# A nanobody against a Lachnospiraceae OmpR/PhoB-type domain

A tyrosine projects from a glutamate-rich helix at the heart of this site, with neighboring helices and loops completing a largely acidic surface. The target is an OmpR/PhoB-type domain-containing protein from Lachnospiraceae, possibly represented here by just one domain, and the binder is a 123-residue nanobody.

Target sequence: MQNILEERVHFGKWDIEFKKKRMIYDGTEIVITDLQWDILEFLMSDSELSFSIKEIAYATNIEVYEAQIYVEELLKTIKEQTGSAIVQKNEERYSFVEITN

Starting nanobody: QVQLVESGGGLVQAGGSLRLSCAASGSISSINIMGWYRQAPGKERELVAAISRTGVTDYADSVKGRFTISRDNAKNTVYLQMNSLKPEDTAVYYCNFVQYTYIGGIKYRDEYWGKGTPVTVSS

Backbone model:
Amino acid sequence: MQNILEERVHFGKWDIEFKKKRMIYDGTEIVITDLQWDILEFLMSDSELSFSIKEIAYATNIEVYEAQIYVEELLKTIKEQTGSAIVQKNEERYSFVEITN
Amino acid sequence: QVQLVESGGGLVQAGGSLRLSCAASGSISSINIMGWYRQAPGKERELVAAISRTGVTDYADSVKGRFTISRDNAKNTVYLQMNSLKPEDTAVYYCNFVQYTYIGGIKYRDEYWGKGTPVTVSS
């Protein structure tokens, strides 16, 4: 059911409103681009899995040779705005992660 | 209308340095990726380096540690500092700008290329 990502998700200091494409960390809104949002939604669609750059590119309709930069930029943007993470990288694979601290 | 203007190429001896620059005209404050590609005679065009608006970079393995990409968002300009040049770096270097735009929920990719600037590294 496509509507699972249209609901609000709350964990730790995070508050994510999928329908409105809004992310709040510790009361502060986190600004990301539409492209970054597409990547994040894909990673959250199956939080038990990690994905390669190629898999992310194909799932989000991004050119493979560009996807590394966009995924890394998402990680950087989240870290800079929150000091925390919602996506982690392990051995060239990327996954959504519920970091509560 | 976006136009790319390259400069900085030329002839240099091995071990030398060159700095390439490429400026875009027009109102393009939303360029996602700026990059440099190169094509040597008889070979396919290959990525040399790319940089996002916020400074995330990607380099070809063959140039890591020797080349540095940077960009000035206010001037819509990308640079490539090429140090410790080798004869195998000889190629025509092309700048490349990429932008994604969302219209009515549809994602569009726009891509711009320079005409290329030759770099020759003599032994």

All structures and outcomes here are computed, with no experiment behind them. Numbering is sequential along each chain and follows no antibody scheme. Each step changes the incumbent, the best design so far.

## 1. Ser52→Leu

The first change modeled is Ser52→Leu in CDR2, and it appears to impair binding severely. The serine hydrogen-bonds to target Glu73, whereas the variant cannot be placed reliably on the target. Leucine has no hydroxyl to offer the carboxylate and needs more room, either of which could be responsible. Ser52 stays.

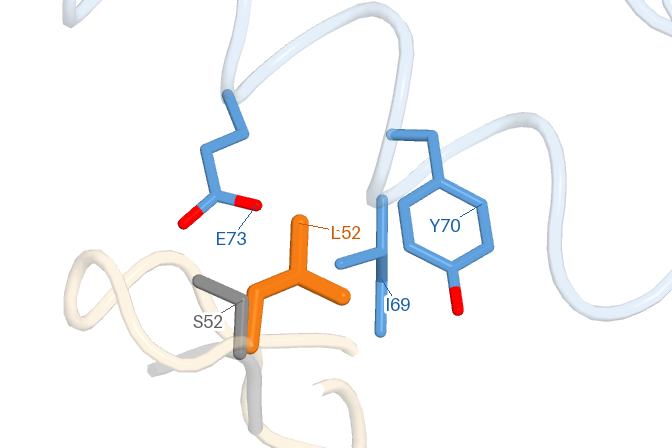
Ser52→Leu laid onto the earlier pose near target Ile69, Tyr70 and Glu73, with the old side chain gray, the new one orange and target residues blue. These views use one predicted model apiece and draw its polar contacts as dashes; some don't hold up in repeat predictions, and the text doesn't count them.

## 2. Ile33→Thr and Glu111→Leu

Predicted binding after Ile33→Thr in CDR1 and Glu111→Leu in CDR3 is much weaker. Ile33 rests against target Glu66, Ile69 and Tyr70, while Glu111 only grazes Tyr65. The variant has no dependable docked position. Making a central hydrophobic residue smaller and more polar is a plausible cause, but the changes are not separated. Both are dropped.

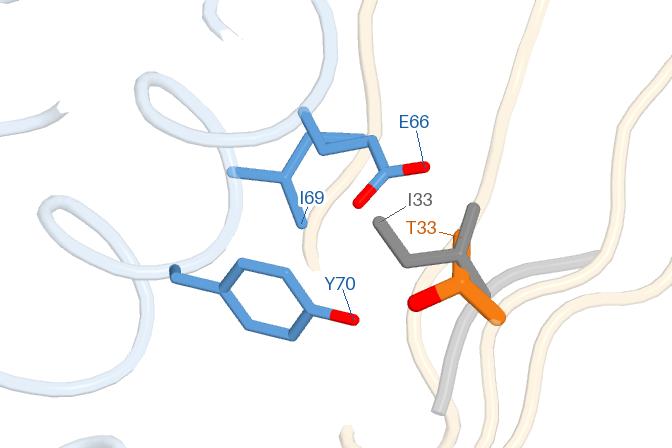
Ile33→Thr laid onto the earlier pose beside target Glu66, Ile69 and Tyr70.

## 3. Ser30→Ala and Asp58→Leu

Together, Ser30→Ala in CDR1 and Asp58→Leu in CDR2 are predicted to be strongly affinity-enhancing. Position 30 makes no lasting contact in either form. Asp58 lies against target Ile69, and leucine keeps that contact while reaching Tyr65, although binder Val56 leaves Glu72. Trading a carboxylate for a hydrocarbon should suit this nonpolar patch on an acidic surface, though Ala30 may also contribute. The pair enters the incumbent.

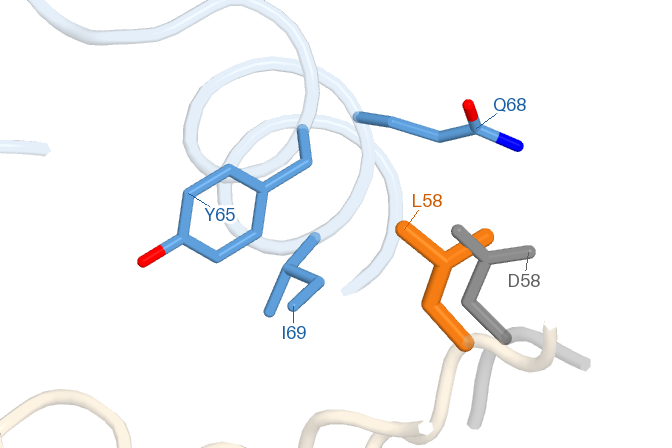
Asp58→Leu with target Tyr65, Gln68 and Ile69.

## 4. Thr54→Ser and Tyr100→Trp

The expected consequence of Thr54→Ser in CDR2 and Tyr100→Trp in CDR3 for complex formation is little or no difference. Serine retains threonine's side-chain and backbone hydrogen bonds to target Glu73 and adds a backbone bond to Lys76. Tryptophan, like tyrosine, covers target Leu35, Ile62 and Glu66 and hydrogen-bonds to Glu66. Each replacement seems to preserve the useful chemistry, but the incumbent keeps Thr54 and Tyr100.

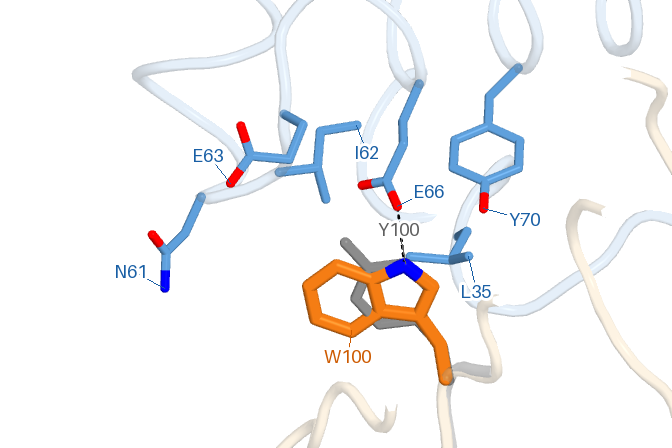
Tyr100→Trp among target Leu35, Ile62, Glu66 and Tyr70.

## 5. Leu58→Met and Tyr100→Asp

With Leu58→Met and Tyr100→Asp on the binder, predicted affinity falls far below the incumbent's. Methionine touches target Tyr65 and Ile69 just as leucine does. Aspartate gives up the ring's contacts and hydrogen bond and places a negative charge near target Glu66, making it the likelier culprit. New hydrogen bonds from binder Tyr37 to Tyr65 and from binder Lys107 to the Asn61 backbone do not compensate. Neither change is kept.

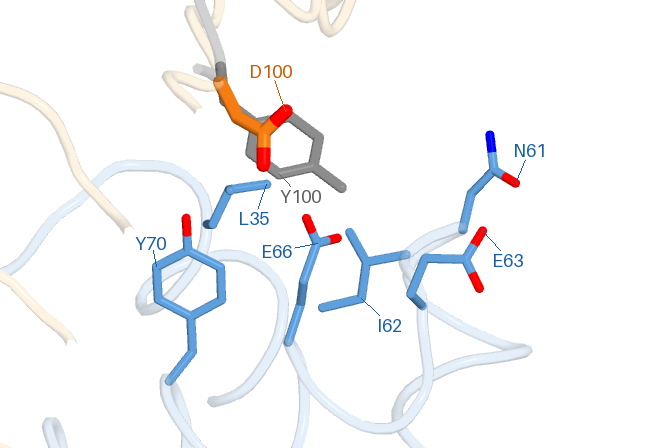
Tyr100→Asp with target Leu35, Ile62, Glu63 and Glu66.

## 6. Asn32→Phe

Modeled alone, Asn32→Phe in CDR1 appears to enhance binding greatly. Asparagine only brushes target Leu35 and Tyr70. Phenylalanine settles against Thr33, Tyr70 and Glu73, and binder Val56 regains Glu72. The ring probably buries surface that the short amide leaves open. Phe32 joins the incumbent.

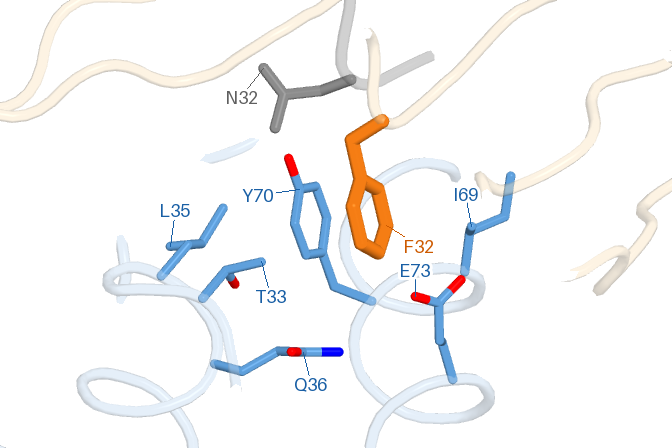
Asn32→Phe near target Thr33, Leu35, Tyr70 and Glu73.

## 7. Phe32→Asn and Met34→Arg

After Phe32→Asn and Met34→Arg, both in CDR1, binding is expected to be far weaker. Asparagine keeps target Tyr70 but loses Thr33 and Glu73. Position 34 has no consistent target contact with either residue. Undoing the previous step could account for the loss, so arginine's own effect is unknown. The incumbent stands.

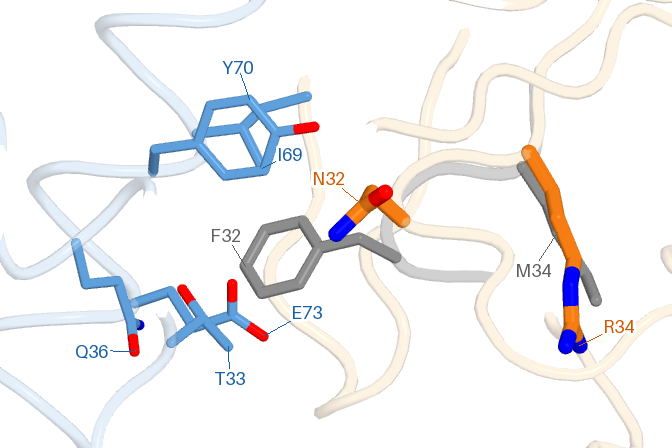
Phe32→Asn and Met34→Arg, shown with target Thr33, Tyr70 and Glu73.

## 8. Phe32→Trp

The prediction marks Phe32→Trp as sharply affinity-reducing. Where phenylalanine meets target Thr33, Tyr70 and Glu73, tryptophan finds no stable contact. The larger indole may not fit the same space, which suggests that shape matters as well as aromatic character. Phe32 remains.

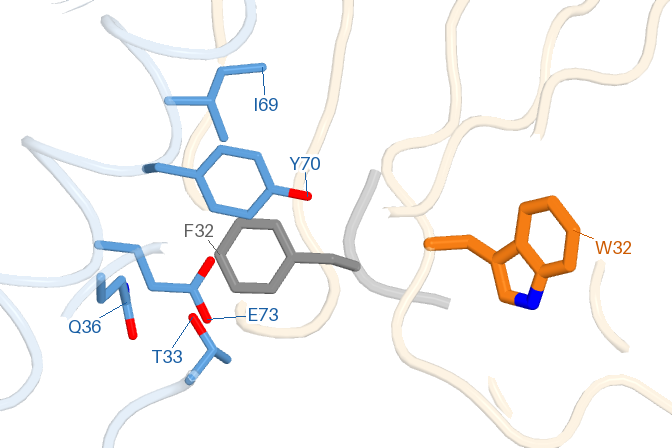
Phe32→Trp beside target Thr33, Gln36, Tyr70 and Glu73.

## 9. Phe32→Tyr and Ile51→Val

For Phe32→Tyr with Ile51→Val in CDR2, the computed result is a large loss in complex formation. Tyrosine holds on to target Thr33 and Tyr70 but not Glu73, and valine loses isoleucine's faint touch on Ile69. The added hydroxyl may be hard to accommodate, or the smaller valine may support CDR2 less well. Both changes are discarded.

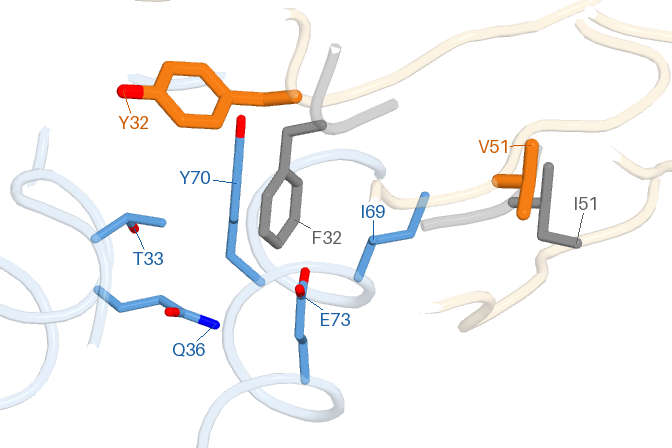
Phe32→Tyr and Ile51→Val, shown with target Thr33, Ile69, Tyr70 and Glu73.

## 10. Ile33→Ala and Val98→Tyr

The variant carrying Ile33→Ala and, in CDR3, Val98→Tyr has much lower predicted affinity than the incumbent. Isoleucine spans target Tyr65, Glu66, Ile69 and Tyr70, while alanine just reaches the last two. Tyr98 builds valine's marginal contacts into fuller ones with Glu63, Tyr65 and Glu66.

Binder Tyr37 gains Tyr65 and Arg109 forms a salt bridge to Glu63, but binder Val56, Tyr100 and Tyr102 lose Glu72, Tyr70 and Leu35, respectively. Added bulk at 98 apparently cannot replace what is removed at 33, and may itself disturb the fit. The pair is set aside.

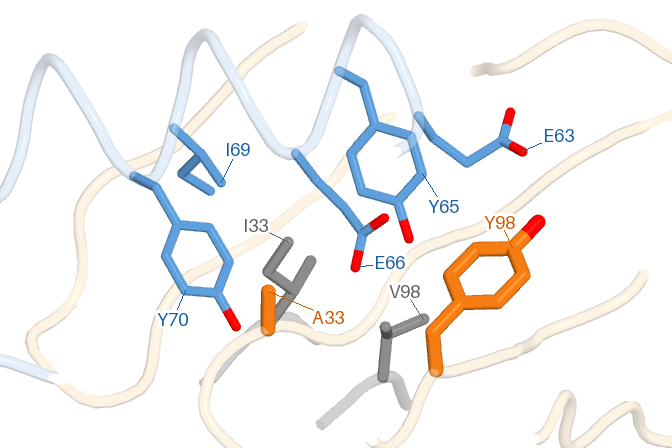
Ile33→Ala and Val98→Tyr along target Glu63, Tyr65, Glu66, Ile69 and Tyr70.

## 11. Ala30→Pro and Ile31→Asp

Here the model takes Ala30→Pro and Ile31→Asp in CDR1, and they appear to enhance binding. Neither old residue engages the target steadily. Proline now leans on target Thr33. Aspartate nestles against Thr33 and Leu35 and hydrogen-bonds to Thr33 and the Leu35 backbone, while its own backbone bonds to Tyr70.

Backbone amides at the start of a helix, where Leu35 sits, are good partners for a carboxylate, which may explain why an acid suits this corner of an acidic target. Proline may also stiffen the loop. Both are carried forward and share the credit.

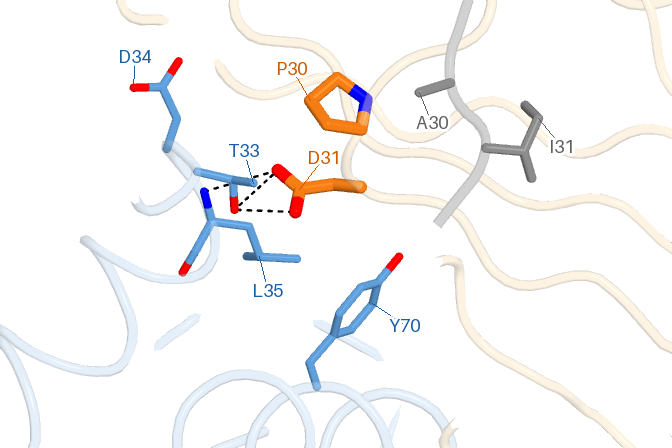
Ile31→Asp and Ala30→Pro near target Thr33, Asp34, Leu35 and Tyr70, with the old binder laid onto the new pose.

## 12. Ser52→Ile

Computed binding after Ser52→Ile is much weaker. Isoleucine contacts target Ile69, Tyr70 and Glu73 but cannot make serine's hydrogen bond to Glu73. Binder Ile33 shifts from Ile69 toward Tyr65, Pro30 leaves Thr33, and Asp31 loses its backbone bond to Tyr70. As with leucine, nonpolar bulk seems a poor substitute for the small hydroxyl, and here it may also displace CDR1. Ser52 is retained.

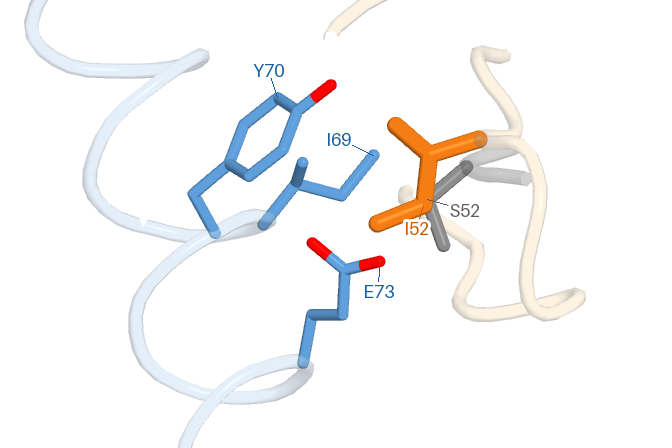
Ser52→Ile against target Ile69, Tyr70 and Glu73.

## 13. Asp31→Tyr and Thr54→Gln

Asp31→Tyr with Thr54→Gln is predicted to be heavily affinity-reducing. Tyr31 still touches target Thr33 and keeps the backbone bond to Tyr70, but aspartate's bonds to Thr33 and Leu35 are gone. Gln54 lies against Glu73 and keeps the backbone bond to Lys76, without threonine's hydrogen bonds to Glu73.

Binder Pro30 also loses Thr33, Phe32 its backbone bond to Tyr70, and Arg53 its salt bridge to Glu73. Both polar networks are thinned, so either change could be at fault. Neither is adopted.

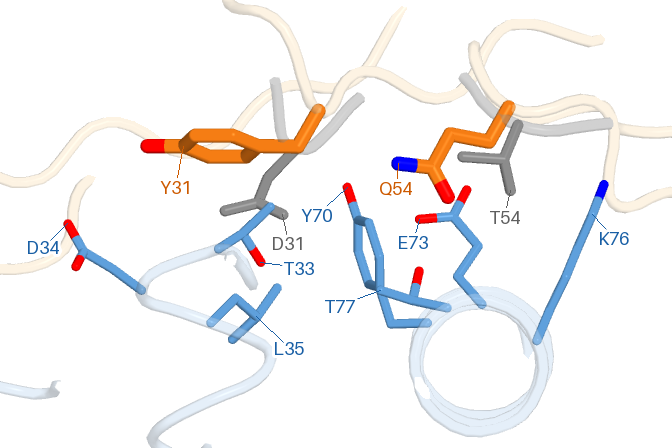
Asp31→Tyr and Thr54→Gln with target Thr33, Leu35, Tyr70, Glu73 and Lys76.

## 14. Ile33→Phe and Tyr100→Leu

The modeled effect of Ile33→Phe and Tyr100→Leu on complex formation is a large loss. Phe33 meets the same target residues as isoleucine: Glu66, Ile69 and Tyr70. Leu100 keeps Leu35 and Tyr70 but abandons Ile62 and Glu66, hydrogen bond included.

Binder Asp31 and Phe32 lose hydrogen bonds and framework Leu47 leaves Tyr65, despite gains elsewhere such as a salt bridge from Lys107 to target Asp38. Leucine's shorter reach and lack of a donor are likely factors, though Phe33 may also crowd its neighbors. The incumbent is unchanged.

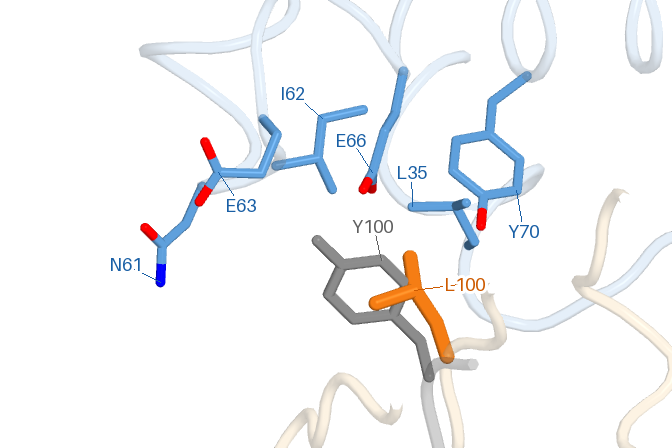
Tyr100→Leu among target Leu35, Ile62, Glu66 and Tyr70.

## 15. Lys107→Phe

Placing Lys107→Phe in CDR3 lowers predicted affinity steeply relative to the incumbent. Lysine hydrogen-bonds to the backbone of target Thr60 and Asn61, whereas phenylalanine lies against Leu35, Asn61 and Ile62. Binder Asp31 trades its bonds to Thr33 and Leu35 for one to Tyr70, Pro30 leaves Thr33, and Ala50 gains Tyr65. The carbonyls at this helix end probably suit a positive donor better than a ring. Lys107 stays.

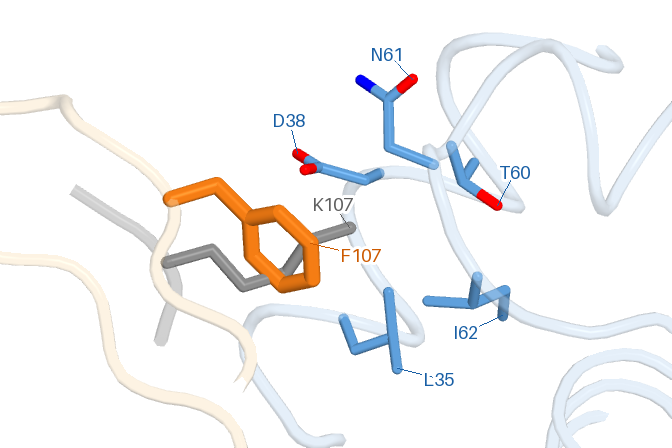
Lys107→Phe near target Leu35, Asp38, Thr60, Asn61 and Ile62.

## 16. Thr54→Tyr

When Thr54→Tyr is modeled, it appears to impair binding. The backbone bonds to target Glu73 and Lys76 survive, as does close contact with Glu73. The side-chain hydrogen bond to Glu73 disappears, along with binder Arg53's salt bridge to it. Considering serine and glutamine too, this position seems to favor a hydroxyl close to the backbone. Thr54 is kept.

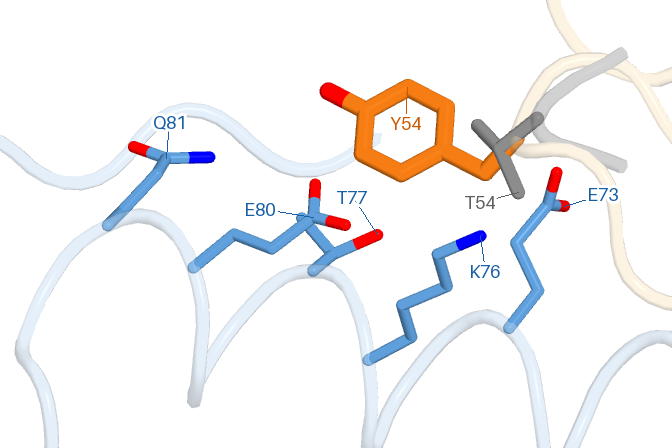
Thr54→Tyr beside target Glu73, Lys76, Thr77 and Glu80.

## 17. Pro30→Gly and Ser52→Pro

Predicted binding after Pro30→Gly and Ser52→Pro is far weaker. Glycine loses proline's contact with target Thr33. Pro52 touches Ile69 but offers Glu73 no hydrogen bond. Binder Arg53 loses its salt bridge, and Thr54 loses its packing against Glu73 and its bond to Lys76. Proline may distort CDR2 while glycine loosens CDR1, and their shares cannot be separated. Neither is carried forward.

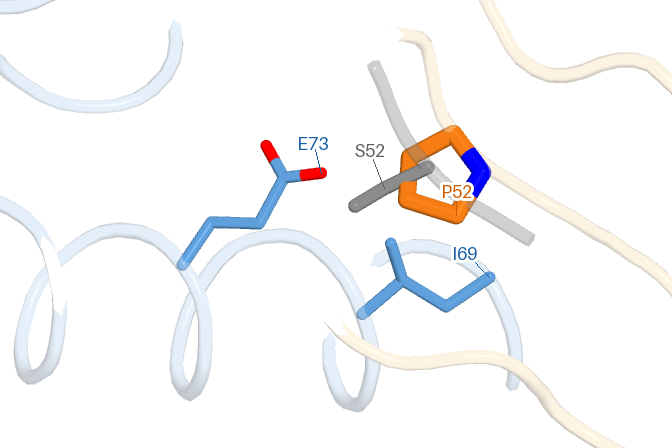
Ser52→Pro with target Ile69 and Glu73.

## What this target wants

The best design is the incumbent from step 11, which differs from the start by Ser30→Pro, Ile31→Asp, Asn32→Phe and Asp58→Leu. Its interface is modeled with confidence, and it is predicted to bind far better than the starting nanobody.

Final nanobody: QVQLVESGGGLVQAGGSLRLSCAASGSISPDFIMGWYRQAPGKERELVAAISRTGVTLYADSVKGRFTISRDNAKNTVYLQMNSLKPEDTAVYYCNFVQYTYIGGIKYRDEYWGKGTPVTVSS

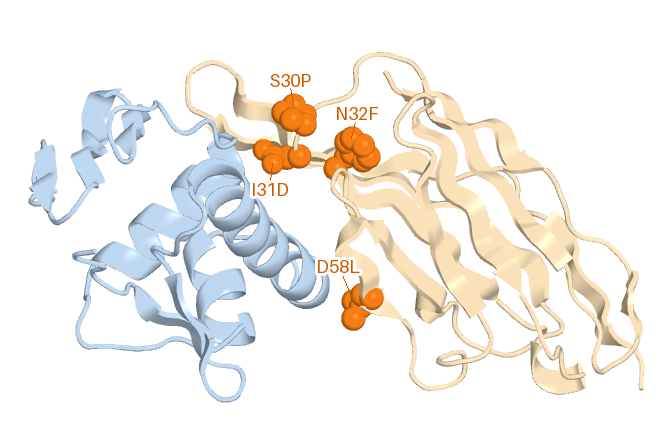
The whole final complex, with the target pale blue, the binder pale orange and the side chains that differ from the start as orange spheres.

The predictions favor a closely fitted nonpolar center, with binder Ile33 over target Glu66, Ile69 and Tyr70, Val56 against Ile69, and Leu58 across Tyr65 and Ile69. Phenylalanine is the preferred residue tried at 32. In the final model its only steady contact is a backbone bond to Tyr70, so the ring's role there is less clear than in step 6. Position 100 appears to need an aromatic that covers Leu35 and Ile62 and donates a hydrogen bond to Glu66, as both tyrosine and tryptophan can.

Around that center, the predictions favor precise polar partners. Binder Ser52 and Thr54 offer short hydroxyls to target Glu73, supported by Arg53. Binder Asp31, alongside Pro30, engages target Thr33 and the Leu35 backbone. In CDR3, Lys107 bonds to the target backbone at Thr60 and Asn61, Tyr102 bonds to Asp38, and Arg109 pairs with Glu66, although the last two positions are never varied.

The clearest things to avoid, each isolated by a single change, are bulky nonpolar residues at 52, tryptophan at 32, tyrosine at 54 and phenylalanine at 107. Paired changes also caution against shrinking Ile33 or placing an acid near target Glu66. Across these models, extra nonpolar contact does not pay when it costs a well-placed hydrogen bond.